The target is a Mut7-C RNAse domain-containing protein from Pseudomonadota.

Target sequence: METKFLCDAMLARLARYLRAGGYDTALADSASADREVLRQAAVEGRWLITADRKIIEHKAARGRVVMLPHGSLDAQAEVLGKHFAMDWTGRAFSRCLLDNAPLSPVSEQAMDRVPLDVRQSGEAVMQCPSCQRIYWQGSHYRRMMGRLRRWQGAEK

Starting nanobody, numbered sequentially along the chain: QVQLVESGGGLVQAGGSLRLSCAASGFTISVWRMEWYRQAPGKEREGVAVISPSGHGTRYADSVKGRFTISRDNAKNTVYLQMNSLKPEDTAVYYCNVEDPFGDGDDFDYWGQGTQVTVSA

All structures and outcomes here were computed rather than measured, so every statement about binding is a prediction based on a modelled interface.

## Trial 1: positions 105 and 106

Two swaps in the binder's CDR3, G to D at position 105 and D to I at position 106, were expected to reduce affinity. The variant could not be placed reliably on the target. G105 had only grazed target R133, I134 and W136, whereas D106 had hydrogen-bonded to target S139 and the backbone of H140. An isoleucine side chain cannot make those bonds, though either swap could have been responsible.

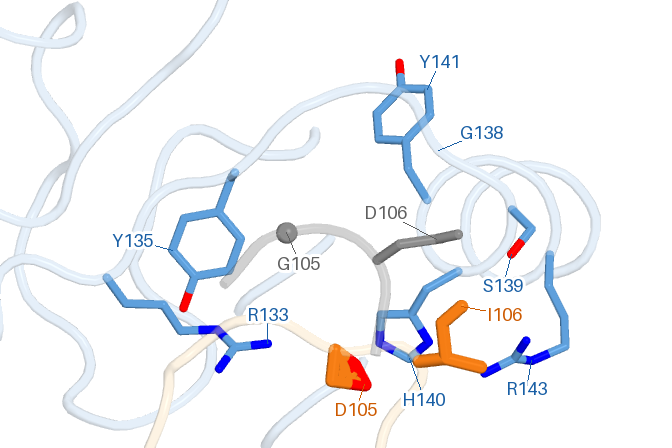
G105D and D106I laid onto the earlier pose near target R133, S139 and H140, with old side chains gray, new ones orange and target residues blue. Each close-up shows one of several predicted models, with close polar atoms joined by dashes; the text follows the consensus of the predictions, so the two can differ.

## Trial 2: position 108

Swapping F to D at position 108 in CDR3 lowered the predicted affinity. The binder's phenylalanine had rested against target L97, R133 and H140, and with aspartate no dependable complex emerged. A short, charged side chain probably could not replace the ring's broad nonpolar surface.

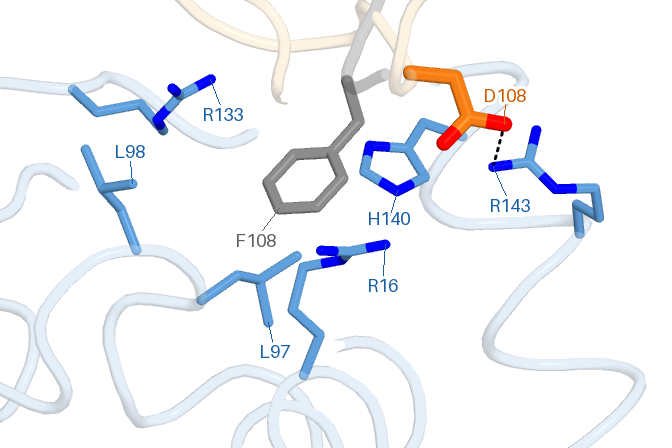
F108D with target L97, R133 and H140.

## Trial 3: positions 106 and 108

Affinity was expected to fall with D to G at position 106 and F to H at position 108. The binding mode became uncertain. Glycine removed the side chain that had bonded to target S139, while histidine offered a smaller, more polar ring to target L97. Their separate effects could not be told apart.

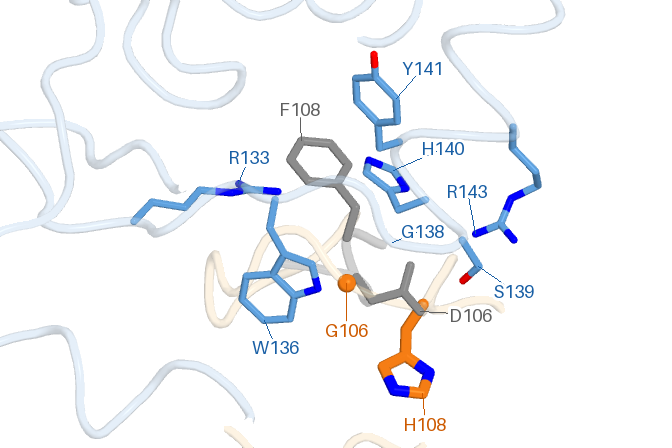
D106G and F108H with target R133, S139 and H140.

## Trial 4: position 104

The CDR3 swap D to W at position 104 was expected to reduce affinity. The binder's aspartate had formed a salt bridge with target R113 and touched I134. The tryptophan variant had no trustworthy placement, perhaps because the loop could not accommodate so large a ring.

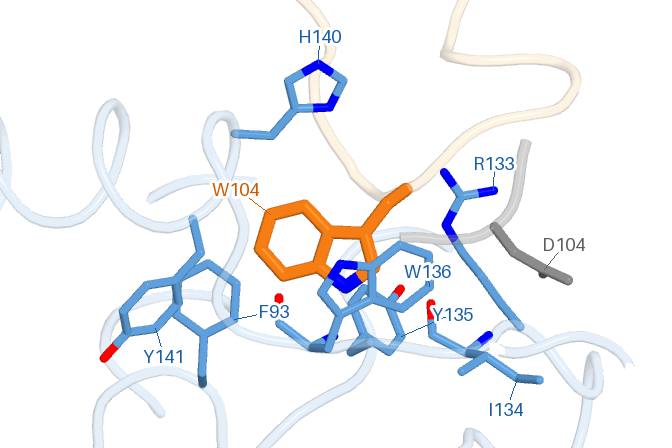
D104W with target R133, I134 and W136.

## Trial 5: position 104

With D to S at position 104, affinity was expected to be greatly enhanced, and this became the best design so far. Serine gave up the salt bridge to target R113 and only brushed I134 and W136.

The gains lay elsewhere. Binder F108 left target R133 and reached the hydrophobic F93 and M144, while a backbone hydrogen bond to R133 passed from binder D107 to D100. A small, neutral side chain, unlike aspartate or tryptophan, may have let the loop settle better. A salt bridge can thus be worth less than the arrangement it displaces.

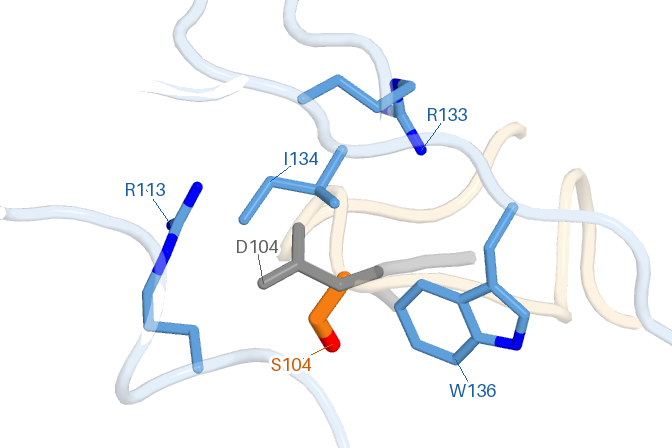
D104S with target R113, I134 and W136.

## Trial 6: position 106

Against this serine-bearing design, D to N at position 106 was expected to reduce affinity. Aspartate had hydrogen-bonded to target S139 and H140, at the start of a helix. Asparagine instead bonded to the backbone of target W136 and lay against W136 and G138. Since the two side chains are similar in size, charge may have mattered: a carboxylate suits the exposed backbone NH groups where a helix begins.

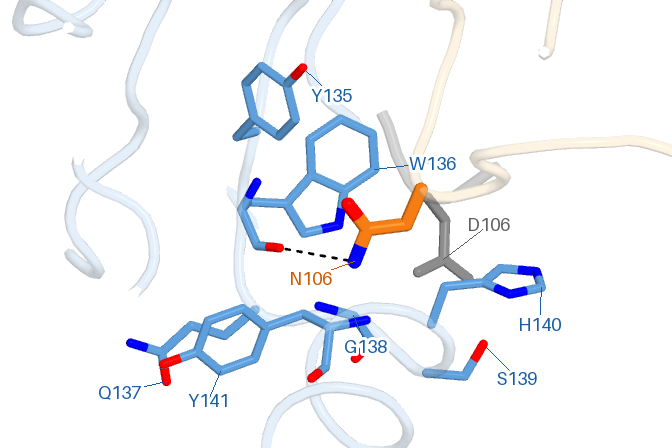
D106N with target W136, G138, S139 and H140.

## Trial 7: positions 48 and 99

A large drop in affinity was predicted for V to P at framework position 48 together with E to R at position 99 in CDR3. No credible arrangement of the complex was found. Binder E99 had formed a salt bridge with target R16 and touched L98, so arginine would bring like charges together. V48 had hardly met target M10, but proline could have distorted its framework strand. Either swap might account for the loss.

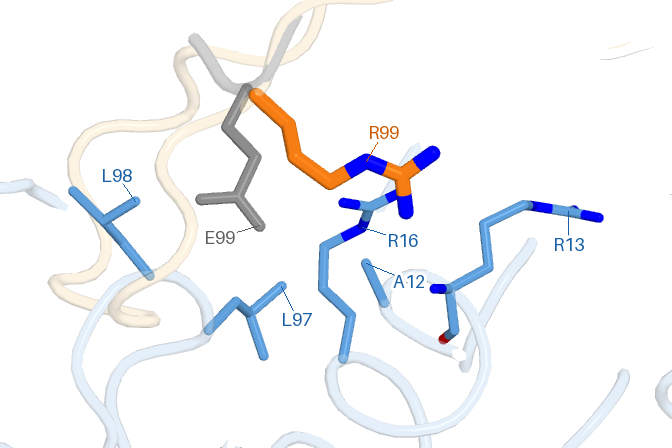
E99R laid onto the earlier pose, with target R13, R16 and L98.

## Trial 8: position 51

Changing I to W at position 51 in CDR2 was expected to reduce affinity sharply. Isoleucine had made only glancing contact with target S30, so the contacts did not explain why the variant lacked a reliable placement. The bulky ring may have disturbed the nanobody's own packing.

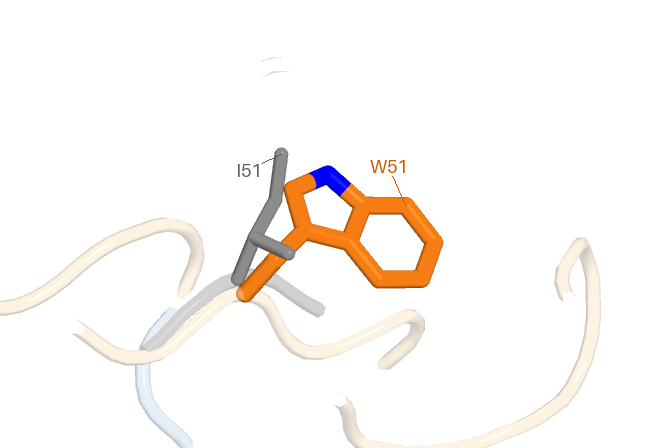
I51W laid onto the earlier pose, with no target residue close enough to be drawn.

## Trial 9: position 106

The swap D to Y at position 106 weakened predicted binding. Tyrosine abandoned the hydrogen bonds to target S139 and H140 and entered the pocket lined by F93, L97, Y135, H140 and Y141. Binder F108 meanwhile lost target F93, H140 and M144 and shifted toward R16 and R133. The rings apparently competed for one site, so the tyrosine's new contacts came at its neighbor's expense.

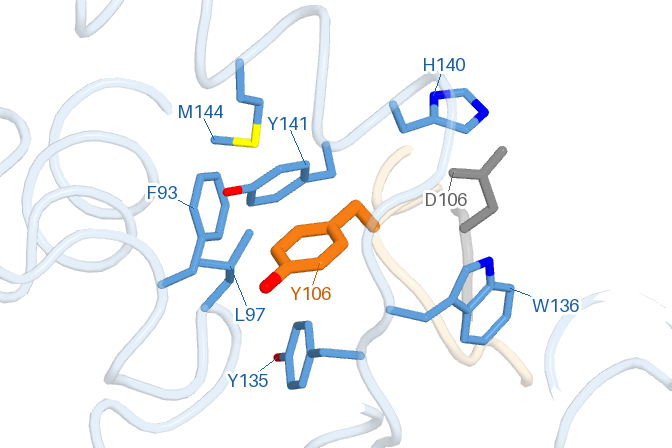
D106Y with target F93, L97, Y135, H140 and Y141.

## Trial 10: position 108

Replacing F with R at position 108 was expected to reduce affinity substantially. The binder's ring had nestled among target F93, L97, Y135, H140, Y141 and M144, and without it the binding mode was unresolved. Like aspartate earlier, arginine probably brought an unwelcome charge to a largely nonpolar site.

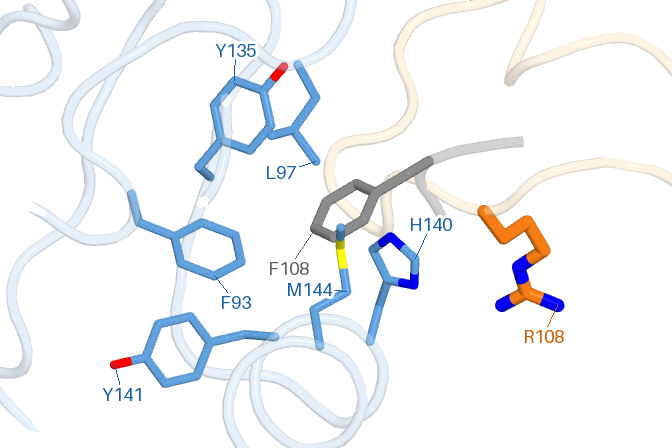
F108R with target F93, L97, Y135, H140, Y141 and M144.

## Trial 11: position 107

The CDR3 swap D to Q at position 107 was expected to enhance affinity, and it joined S104 in the best design so far. Aspartate had simply leaned against target H140. Glutamine kept that contact and added a hydrogen bond, plausibly through its longer reach, while binder D106 gained contact with target W136.

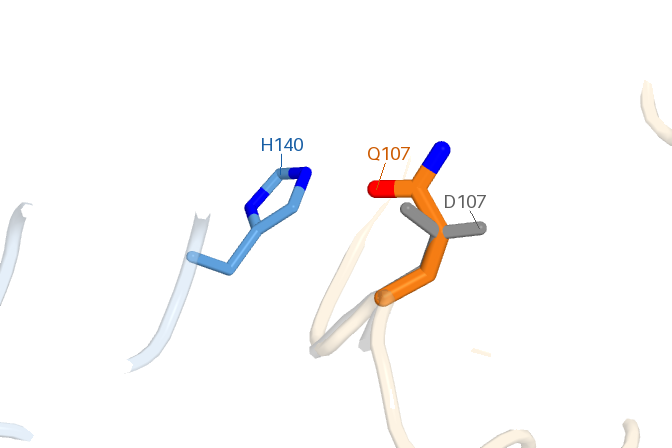
D107Q with target H140.

## Trial 12: positions 102 and 105

Predicted affinity declined when F to Q at position 102 was paired with G to F at position 105, both in CDR3. F102 had skimmed target R133, and glutamine made no consistent contact. The new ring at 105 pressed against target R113, I134 and W136, where glycine had made little contact, but binder F108 lost target F93. The loop may have shifted, though neither swap was tested alone.

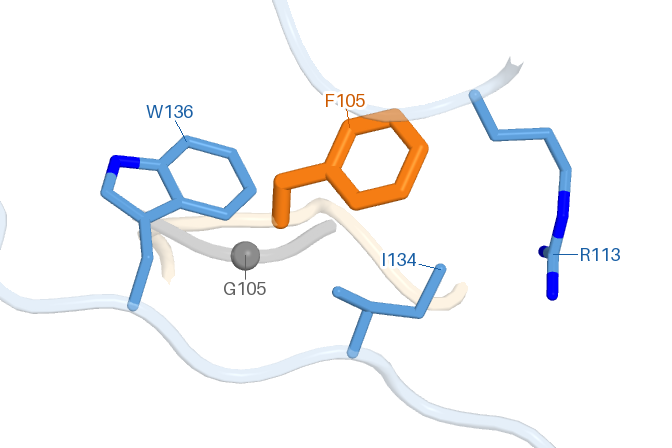
G105F with target R113, I134 and W136.

## Trial 13: position 105

On its own, G to Y at position 105 was expected to reduce affinity greatly. Tyrosine lay along target I134, Y135 and W136, covering more than glycine had. However, binder D100 lost its backbone bond to target R133, D106 lost target W136, and F108 again lost target F93. New backbone bonds from binder S52 and S104 evidently did not compensate. Glycine's small size or flexibility probably helped the surrounding loop fit.

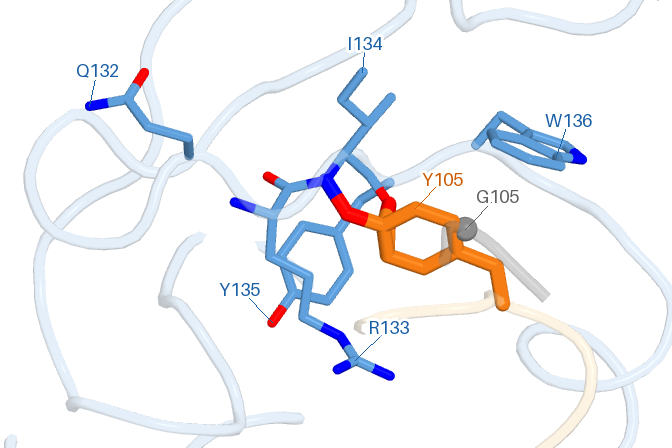
G105Y with target R133, I134, Y135 and W136.

## Trial 14: positions 99 and 108

Combining E to G at position 99 with F to L at position 108 brought a steep fall in predicted affinity. The complex could not be modelled convincingly. Glycine removed the salt bridge to target R16, and leucine, although hydrophobic, offered less surface to the aromatic pocket. The pairing left open whether leucine alone would have been tolerated.

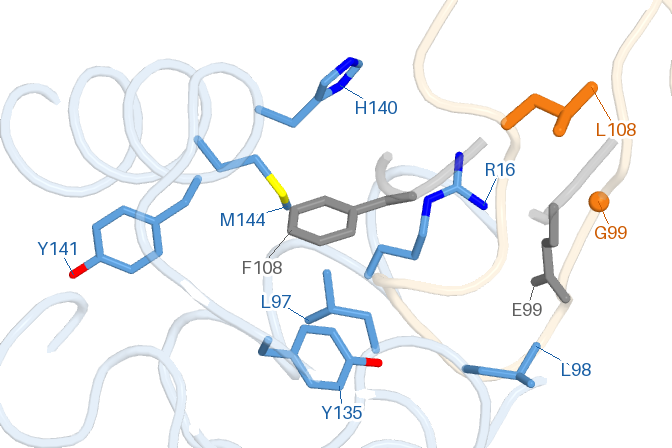
E99G and F108L laid onto the earlier pose, with target R16, L97, Y135 and H140.

## Trial 15: positions 97 and 102

The CDR3 swaps N to Q at position 97 and F to K at position 102 were expected to enhance affinity, and both were carried into the best design so far. Before and after, binder position 97 only grazed target R16, and position 102 only grazed target R133. Binder W32, in CDR1, gained contact with target L98. The edited residues' own contacts did not explain the improvement, and neither swap could be credited separately.

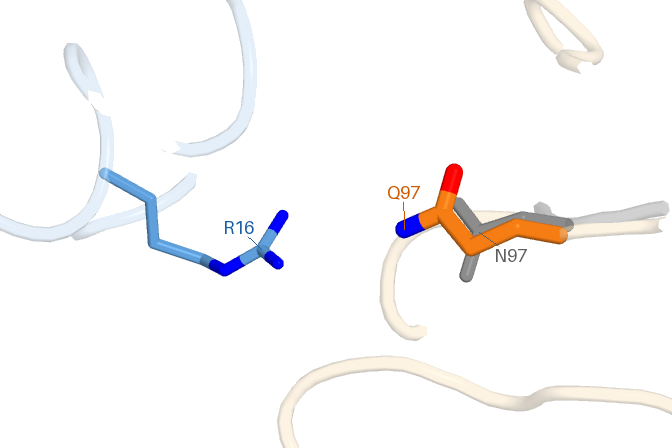
N97Q with target R16.

## Trial 16: position 105

Swapping G to D at position 105, this time alone, was expected to reduce affinity. In the best design so far, the glycine's backbone had hydrogen-bonded to the backbone of target I134. Aspartate lost that bond and touched target W136 instead. As with tyrosine, binder D100 lost its backbone bond to target R133 and F108 lost target F93, suggesting that even a modest side chain unsettled the loop.

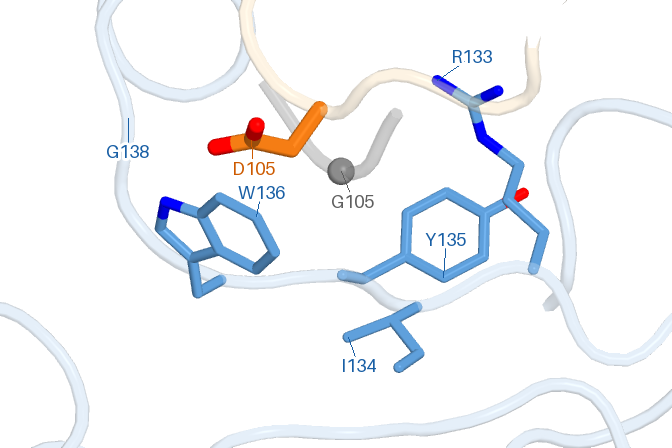
G105D with target R133, I134 and W136.

## Trial 17: position 108

Lower affinity was predicted for F to S at position 108. Phenylalanine had filled the pocket and made a backbone hydrogen bond to target H140. Serine lacked that bond and made only faint contact with target R16, L97, H140 and M144, presumably leaving much of the pocket empty.

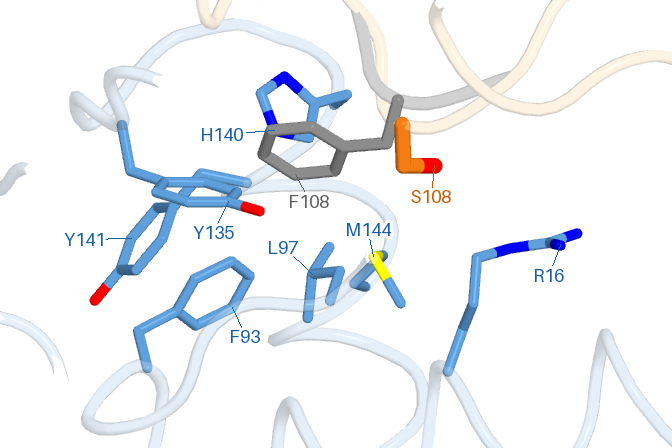
F108S with target F93, L97, Y135, H140, Y141 and M144.

## The resulting design

The best design overall came from trial 15 and was expected to bind far more strongly than the starting nanobody. It carried N to Q at position 97, F to K at 102, D to S at 104 and D to Q at 107, all in CDR3.

Final sequence: QVQLVESGGGLVQAGGSLRLSCAASGFTISVWRMEWYRQAPGKEREGVAVISPSGHGTRYADSVKGRFTISRDNAKNTVYLQMNSLKPEDTAVYYCQVEDPKGSGDQFDYWGQGTQVTVSA

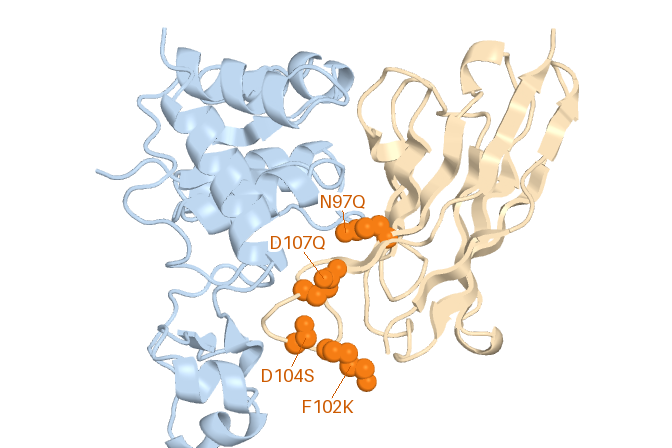
The whole final complex, with the target pale blue, the binder pale orange and the side chains that differ from the start shown as orange spheres.

The predictions favored phenylalanine at binder position 108, seated among target F93, L97, Y135, H140, Y141 and M144. Charged or small replacements fared worse, as did a competing ring at 106.

Around that anchor, they favored a small, neutral serine at binder position 104 and glycine at 105, whose backbone paired with the target strand at I134. Aspartate outperformed every alternative tried at 106, although in the final model it lay against target W136 without its earlier helix bonds. Glutamine was preferred at 107, where it initially bonded to target H140. Q97 and K102 were favored only as a pair.

Acidic binder side chains met the target's arginines, with E99 and D109 bridging to R16 and D100 to R133. Elsewhere, binder W32 touched target L98, V50 and R59 covered target M10, and K65 bridged to target D52. Binder R33, G57 and E44 hydrogen-bonded to target A9, S30 and S72, respectively. None of these contacts was tested by a single swap.

The predictions argued against bulky rings at binder positions 51, 104, 105 and 106, and against adding local contacts at the cost of F108's fit in its pocket.